The binder covers a patch on TsaE, a tRNA threonylcarbamoyladenosine biosynthesis protein from Legionellales, where helices present mostly small or uncharged side chains, bordered by an arginine, a loop lysine and a glutamate. The structures and binding effects described here are all computed, and none has been measured.

Target sequence: MRIKGYVDSEVAMMQLGAALTTCVSAGDQVFLIGGLGAGKTTLVRGFLRALGHKGTVNSPTYAMVETYNLAPFVCHHFDGYRIQNASEWLDMGIDDYVTEQAVCMIEWPQSGEAVLPSPHLRISIVVPDTAVGREVIIESDNTELNGWEQLQTCLS

Starting minibinder, 68 residues: SAPIVAALPRALIAAQRSENLDPEEAQRELDRIIQAFEEDPGKDEPDDRAVFELLASLFRNFIEERAQ

The predicted pose of the binder on its target:
């Protein structure tokens, strides 16, 4: 399944992140693909806010992972920007975070795709030629995705 | 006690999984959550308000679709 649309502001990107809470379950992985400043971390912030997190949300570029103990699941937020290959993903202990009780939100997953689990959602965020807003592509191999209609309402 | 914003994803997920959703009961649950949010001192935090309003609209739309 694949949807493509447009997000016109930082607030709208946060709202898209919030809507993801209806589409993912414990044990799922979400890949976030896009350049620096595309909005990947803004989307993660909206997701975590919707689950009740009140603090700041920054990409864990140096720590590589930040864990949020939230209901209905634990969320691990990864940043693979500095991770160069699959061996380094394994060395950071990625297997310890991928559990049936957790959702993994993974920014910059590309160097780890050989060892990362298959994502439930792959979200690509692209700055359009106009430089205003963002083009968003959401893909899933699951043809019976719960909450898919809700994601479409967040895109124009 | 969980933050009030987090009640919406839980309620909507439960409603999506229900085979026998009662739209009137779901609307009452949504109304209770909305009232609780509007009574919360933090209701005017812009990020929380934006997230809450989106989730509430998704839940409302879901109820309307199930009511046909």
């Amino acid at each position: 399944m694949r949807i493509k649309g447009y997000v016109d502001s930082e607030v709208a990107m946060m709202q898209l992140g919030a809507a993801l809470t209806t589409c993912v379950s414990a044990g799922d992985q979400v890949f976030l693909i896009g350049g620096l400043g595309a909005g990947k971390t803004t989307l993660v912030r909206g997701f975590l806010r919707a689950l009740g997190h009140k603090g700041t949300v920054n990409s864990p570029t140096y720590a590589m992972v930040e864990t949020y103990n939230l209901a209905p699941f634990v969320c691990h937020h990864f940043d693979g920007y500095r991770i160069q290959n699959a061996s380094e993903w394994l060395d950071m202990g990625i297997d310890d975070y991928v559990t049936e009780q957790a959702v993994c939100m993974i920014e910059w997953p590309q160097s780890g795709e050989a060892v990362l689990p298959s994502p439930h959602l792959r979200i690509s965020i692209v700055v359009p030629d106009t430089a205003v807003g963002r083009e968003v592509i959401i893909e899933s191999d699951n043809t019976e995705l719960n909450g898919w209609e809700q994601l479409q309402t967040c895109l124009s | 006690s969980a933050p009030i914003v987090a009640a919406l994803p839980r309620a909507l997920i439960a409603a999506q999984r229900s085979e026998n959703l009662d739209p009137e009961e779901a609307q009452r649950e949504l109304d209770r959550i909305i009232q609780a949010f509007e009574e919360d001192p933090g209701k005017d935090e812009p990020d929380d308000r934006a997230v809450f309003e989106l989730l509430a609209s998704l839940f409302r739309n879901f109820i309307e679709e199930r009511a046909q």

The binder meets this patch with helices 1 and 3 and the loop leading into helix 3. Each design is made from, and compared with, the best one so far, which I call the template.

Within the binder, Ala36→Glu leaves predicted affinity about where it is. The position is on helix 2, and neither side chain makes steady contact with the target. The template stays.

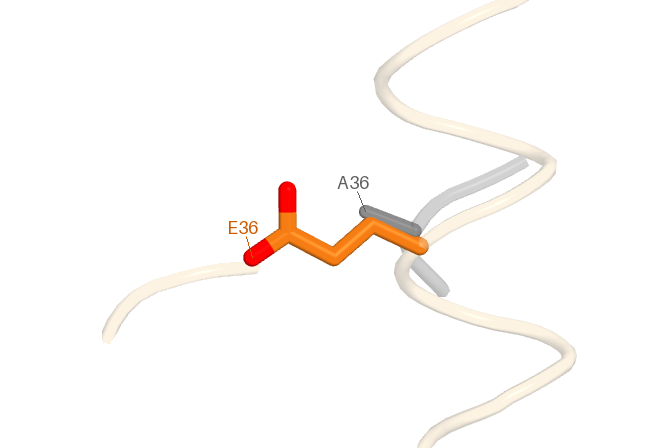
Ala36→Glu, with the old side chain gray and the new one orange; target residues, blue in close-ups, are too distant to appear here. Each close-up shows one of several predicted models, with close polar atoms joined by dashes; the text counts only contacts that most of the models share.

Ala50→Tyr gets a predicted call of far worse. The binder's Ala50, on helix 3, makes a backbone hydrogen bond to target Gln15, whereas the tyrosine design cannot be placed reliably. Tyrosine's long, rigid side chain may simply not fit here.

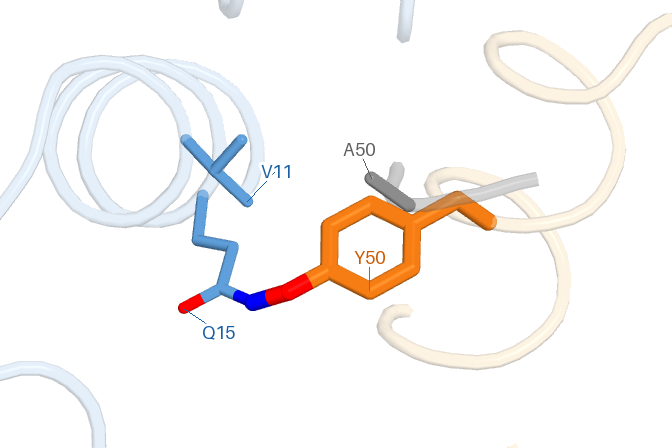
Ala50→Tyr beside target Val11 and Gln15.

The modelled binding outcome for Leu12→Arg, against the template, is a large loss. Leu12 on helix 1 rests against target Thr22, and with arginine no dependable complex emerges. The likely cost is putting a charge where nonpolar packing is needed.

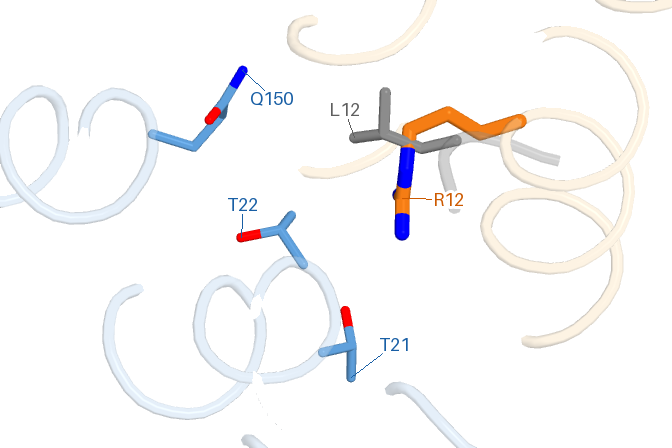
Leu12→Arg with target Thr21, Thr22 and Gln150.

Glu65→Ile is expected to leave binding much as it is. It removes a helix 3 negative charge near target Glu149, but isoleucine finds no steady partner, and binder Pro9 loses touch with target Thr21. Relieving that repulsion apparently isn't enough, so the mutation is dropped.

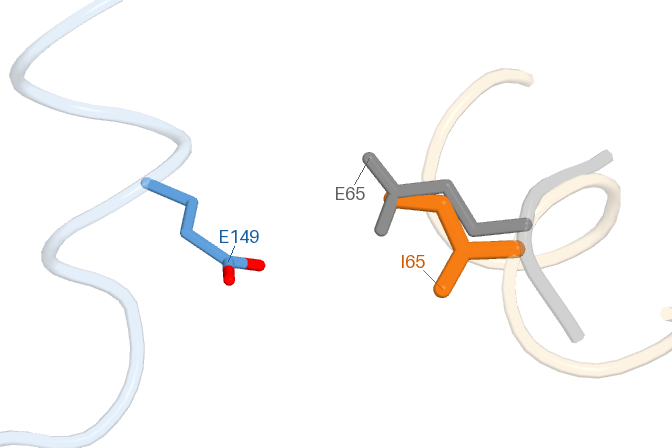
Glu65→Ile near target Glu149.

Together, Pro3→Asp and Leu58→Thr sharply decrease predicted affinity. Loop position 3 has no steady contact before or after. On helix 3, Leu58 lies against target Ala19 and Gln150, while threonine keeps only Gln150. Lost hydrophobic packing is a plausible cause, though the two mutations aren't separated.

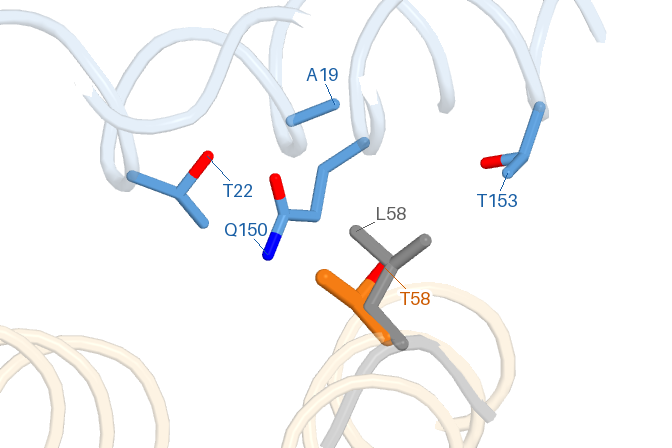
Leu58→Thr among target Ala19, Thr22, Gln150 and Thr153.

For Leu55→Lys, the computed call is far worse. Leu55 on helix 3 sits against target Ala18, and the lysine design has no trustworthy bound arrangement. An alanine surface offers nothing to offset a buried charge, which probably explains the loss.

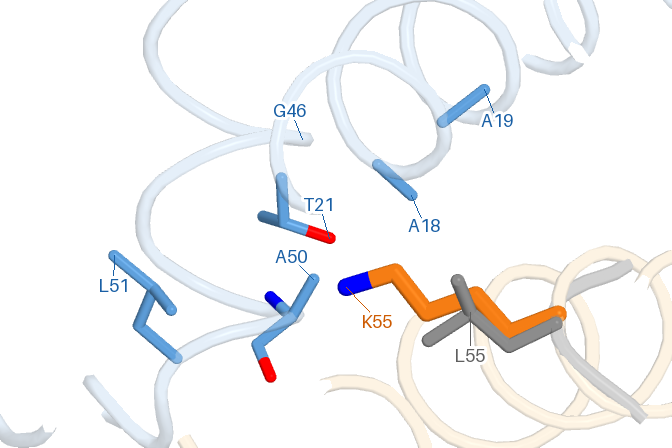
Leu55→Lys, overlaid on the template's pose, with target Ala18, Ala19, Thr21, Gly46, Ala50 and Leu51.

The predicted outcome for Asp48→Phe with Glu65→Arg is a gain. Asp48 on helix 3 forms a salt bridge with target Arg49; phenylalanine instead lies against Arg49 and Lys54, presumably using their long hydrocarbon stems. Arg65 removes the like-charge pairing with target Glu149 but only grazes it. Neither mutation can take sole credit, and both enter the template.

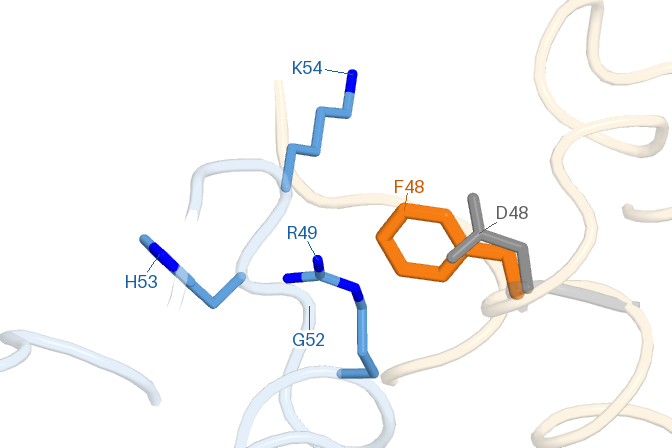
Asp48→Phe with target Arg49, Gly52, His53 and Lys54.

Leu12→Asn plus Leu58→Glu greatly weakens modelled binding. The leucines cover target Thr22, Ala19 and Gln150, and without them the binder has no reliable placement. Both mutations make a greasy contact polar, so either or both could be responsible.

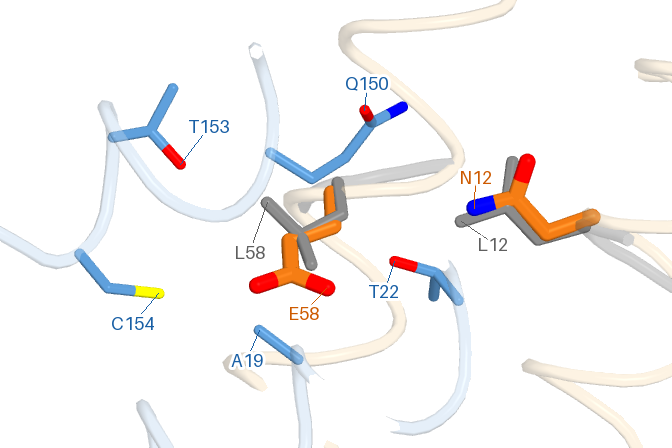
Leu12→Asn and Leu58→Glu, overlaid on the template's pose, with target Ala19, Thr22, Gln150, Thr153 and Cys154.

Leu58→Ile decreases predicted affinity. Isoleucine touches target Ala19 and Gln150 just as leucine does, so the contacts don't explain the drop. Branching next to the backbone, which threonine shares, may suit this helical site less well.

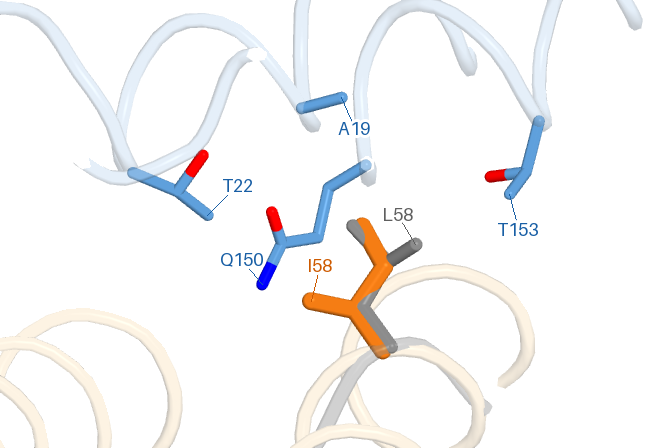
Leu58→Ile among target Ala19, Thr22, Gln150 and Thr153.

Leu12→Phe gets a predicted call of better. The ring keeps target Thr22 and also reaches Gln150, suggesting room for a larger side chain provided it is nonpolar. Elsewhere, binder Gln16 gains a hydrogen bond to the Thr22 backbone, and binder Phe48 and Leu58 pick up target His53 and Thr153 respectively, though binder Pro9 and Leu55 lose some packing. Phe12 joins the template.

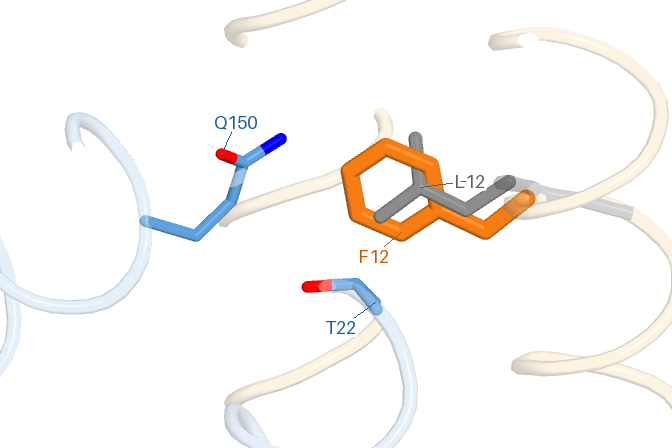
Leu12→Phe with target Thr22 and Gln150.

The computed outcome for Pro9→Asn is a wash. Here the helix 1 proline only brushes target Thr21, Ala50 and Leu51, while asparagine hydrogen-bonds to Thr21 and leans on Ala50. Nearby contacts shuffle, including binder Ala6 leaving target Leu51, which may cancel any benefit. Proline stays.

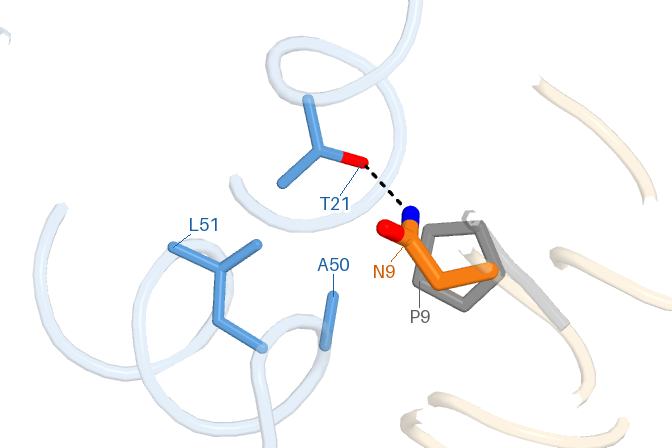
Pro9→Asn with target Thr21, Ala50 and Leu51.

Arg10→Lys leaves predicted binding essentially as is. This helix 1 position keeps its positive charge, and neither residue steadily engages the target. The template is unchanged.

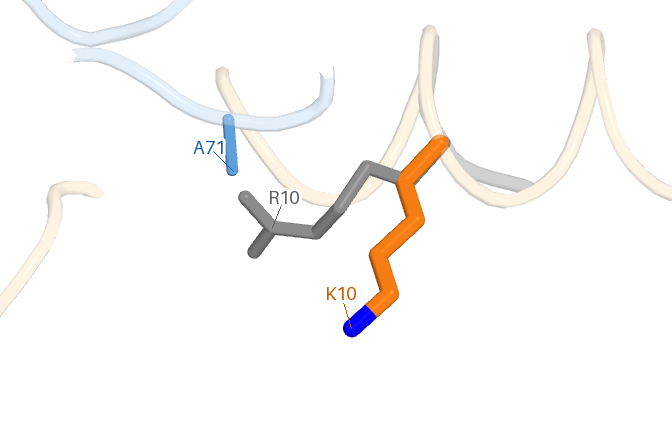
Arg10→Lys with target Ala71.

Gly42→Glu increases the binder's predicted affinity. The loop glycine has no steady contact, whereas glutamate lies along target Lys54 and forms a salt bridge with it, a likely source of the gain. Binder Glu45 also meets Lys54, and binder Pro9 settles onto target Thr21 and Leu51. A salt bridge that the template makes between binder Arg65 and target Glu149 disappears. Glu42 is carried forward.

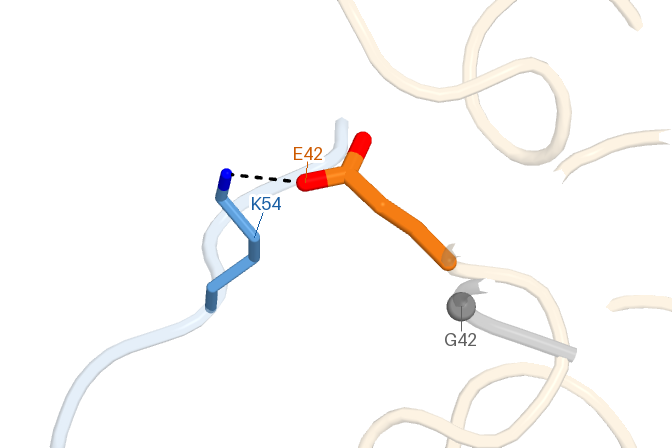
Gly42→Glu beside target Lys54.

For Pro3→Glu, the modelled call is worse. In this template Pro3 rests on target Gly52, and glutamate makes no lasting contact. Binder Ala2 and Val5 gain packing, but Pro9 comes away from target Thr21, Ala50 and Leu51. Proline at position 3 may help seat the start of helix 1.

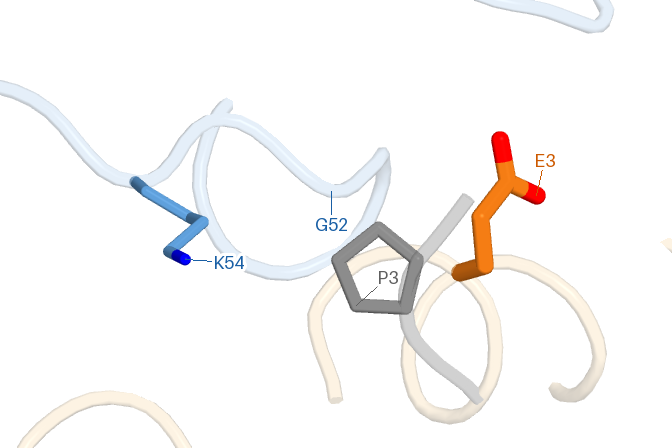
Pro3→Glu with target Gly52 and Lys54.

Relative to the template, the expected outcome for Ala6→Tyr is a large loss. Tyrosine keeps alanine's contact with target Leu51 and adds Pro72, yet binder Pro9 again loses its packing. The bulky ring may be wedging helix 1 away from the surface.

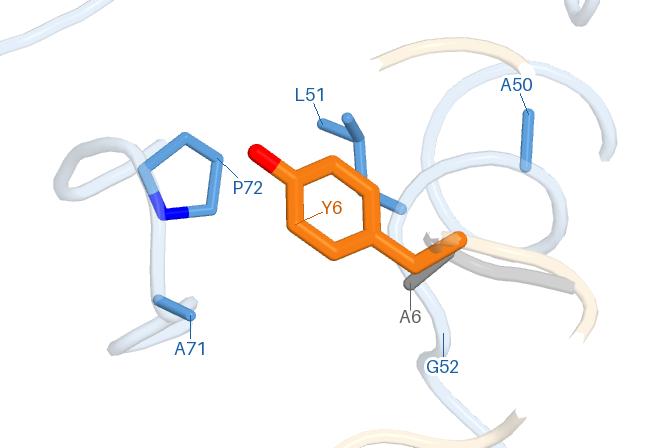
Ala6→Tyr with target Ala50, Leu51, Gly52, Ala71 and Pro72.

Ala50→His leaves computed binding about as it is, and isn't kept. Histidine preserves the backbone hydrogen bond to target Gln15 and adds contact with target Val11, while binder Pro9 loses target Leu51. So the position can take a ring, and tyrosine's trouble may be its greater length.

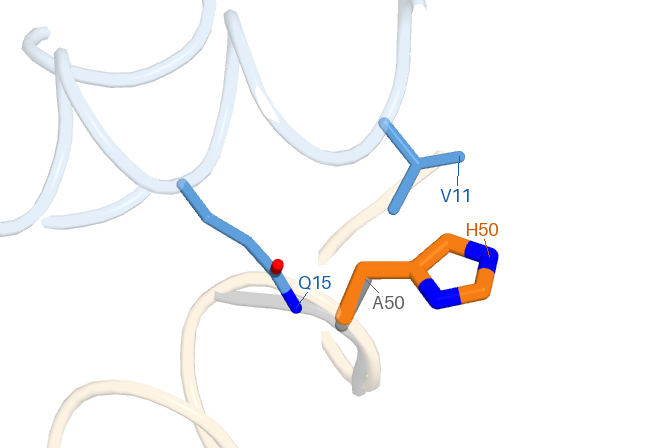
Ala50→His beside target Val11 and Gln15.

The best design overall carries Leu12→Phe, Gly42→Glu, Asp48→Phe and Glu65→Arg. It is predicted to bind far better than the start, with a confidently modelled interface.

Final sequence: SAPIVAALPRAFIAAQRSENLDPEEAQRELDRIIQAFEEDPEKDEPDFRAVFELLASLFRNFIERRAQ

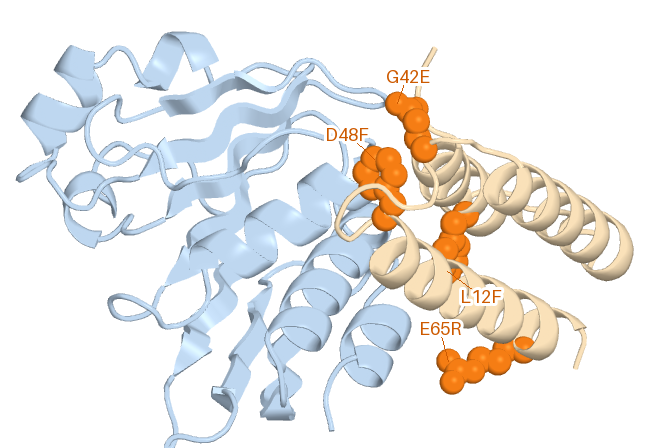
The whole final complex, with the target pale blue, the binder pale orange and side chains that differ from the start as orange spheres.

For this target, the predictions favor a nonpolar core: binder Phe12 over target Thr22 and Gln150, with binder Val51, Leu54, Leu55 and Leu58 running along the target's helices. Positions 51 and 54 are untested, but at 58 shape seems to matter, since even isoleucine does worse. At the basic rim, the favored arrangement has binder Glu42 paired with target Lys54, binder Asp47 (also untested) paired with target Arg49, and binder Phe48 lying across both target residues, although Phe48 is only ever tried alongside Arg65.

The predictions also favor keeping the binder's proline at 3 and a small residue at 6. They argue against charged or polar replacements at 12, 55 and 58, and against tyrosine at 6 or 50. An extra contact alone, as with Asn9 or His50, brings no predicted gain, so check what a mutation displaces as well as what it adds.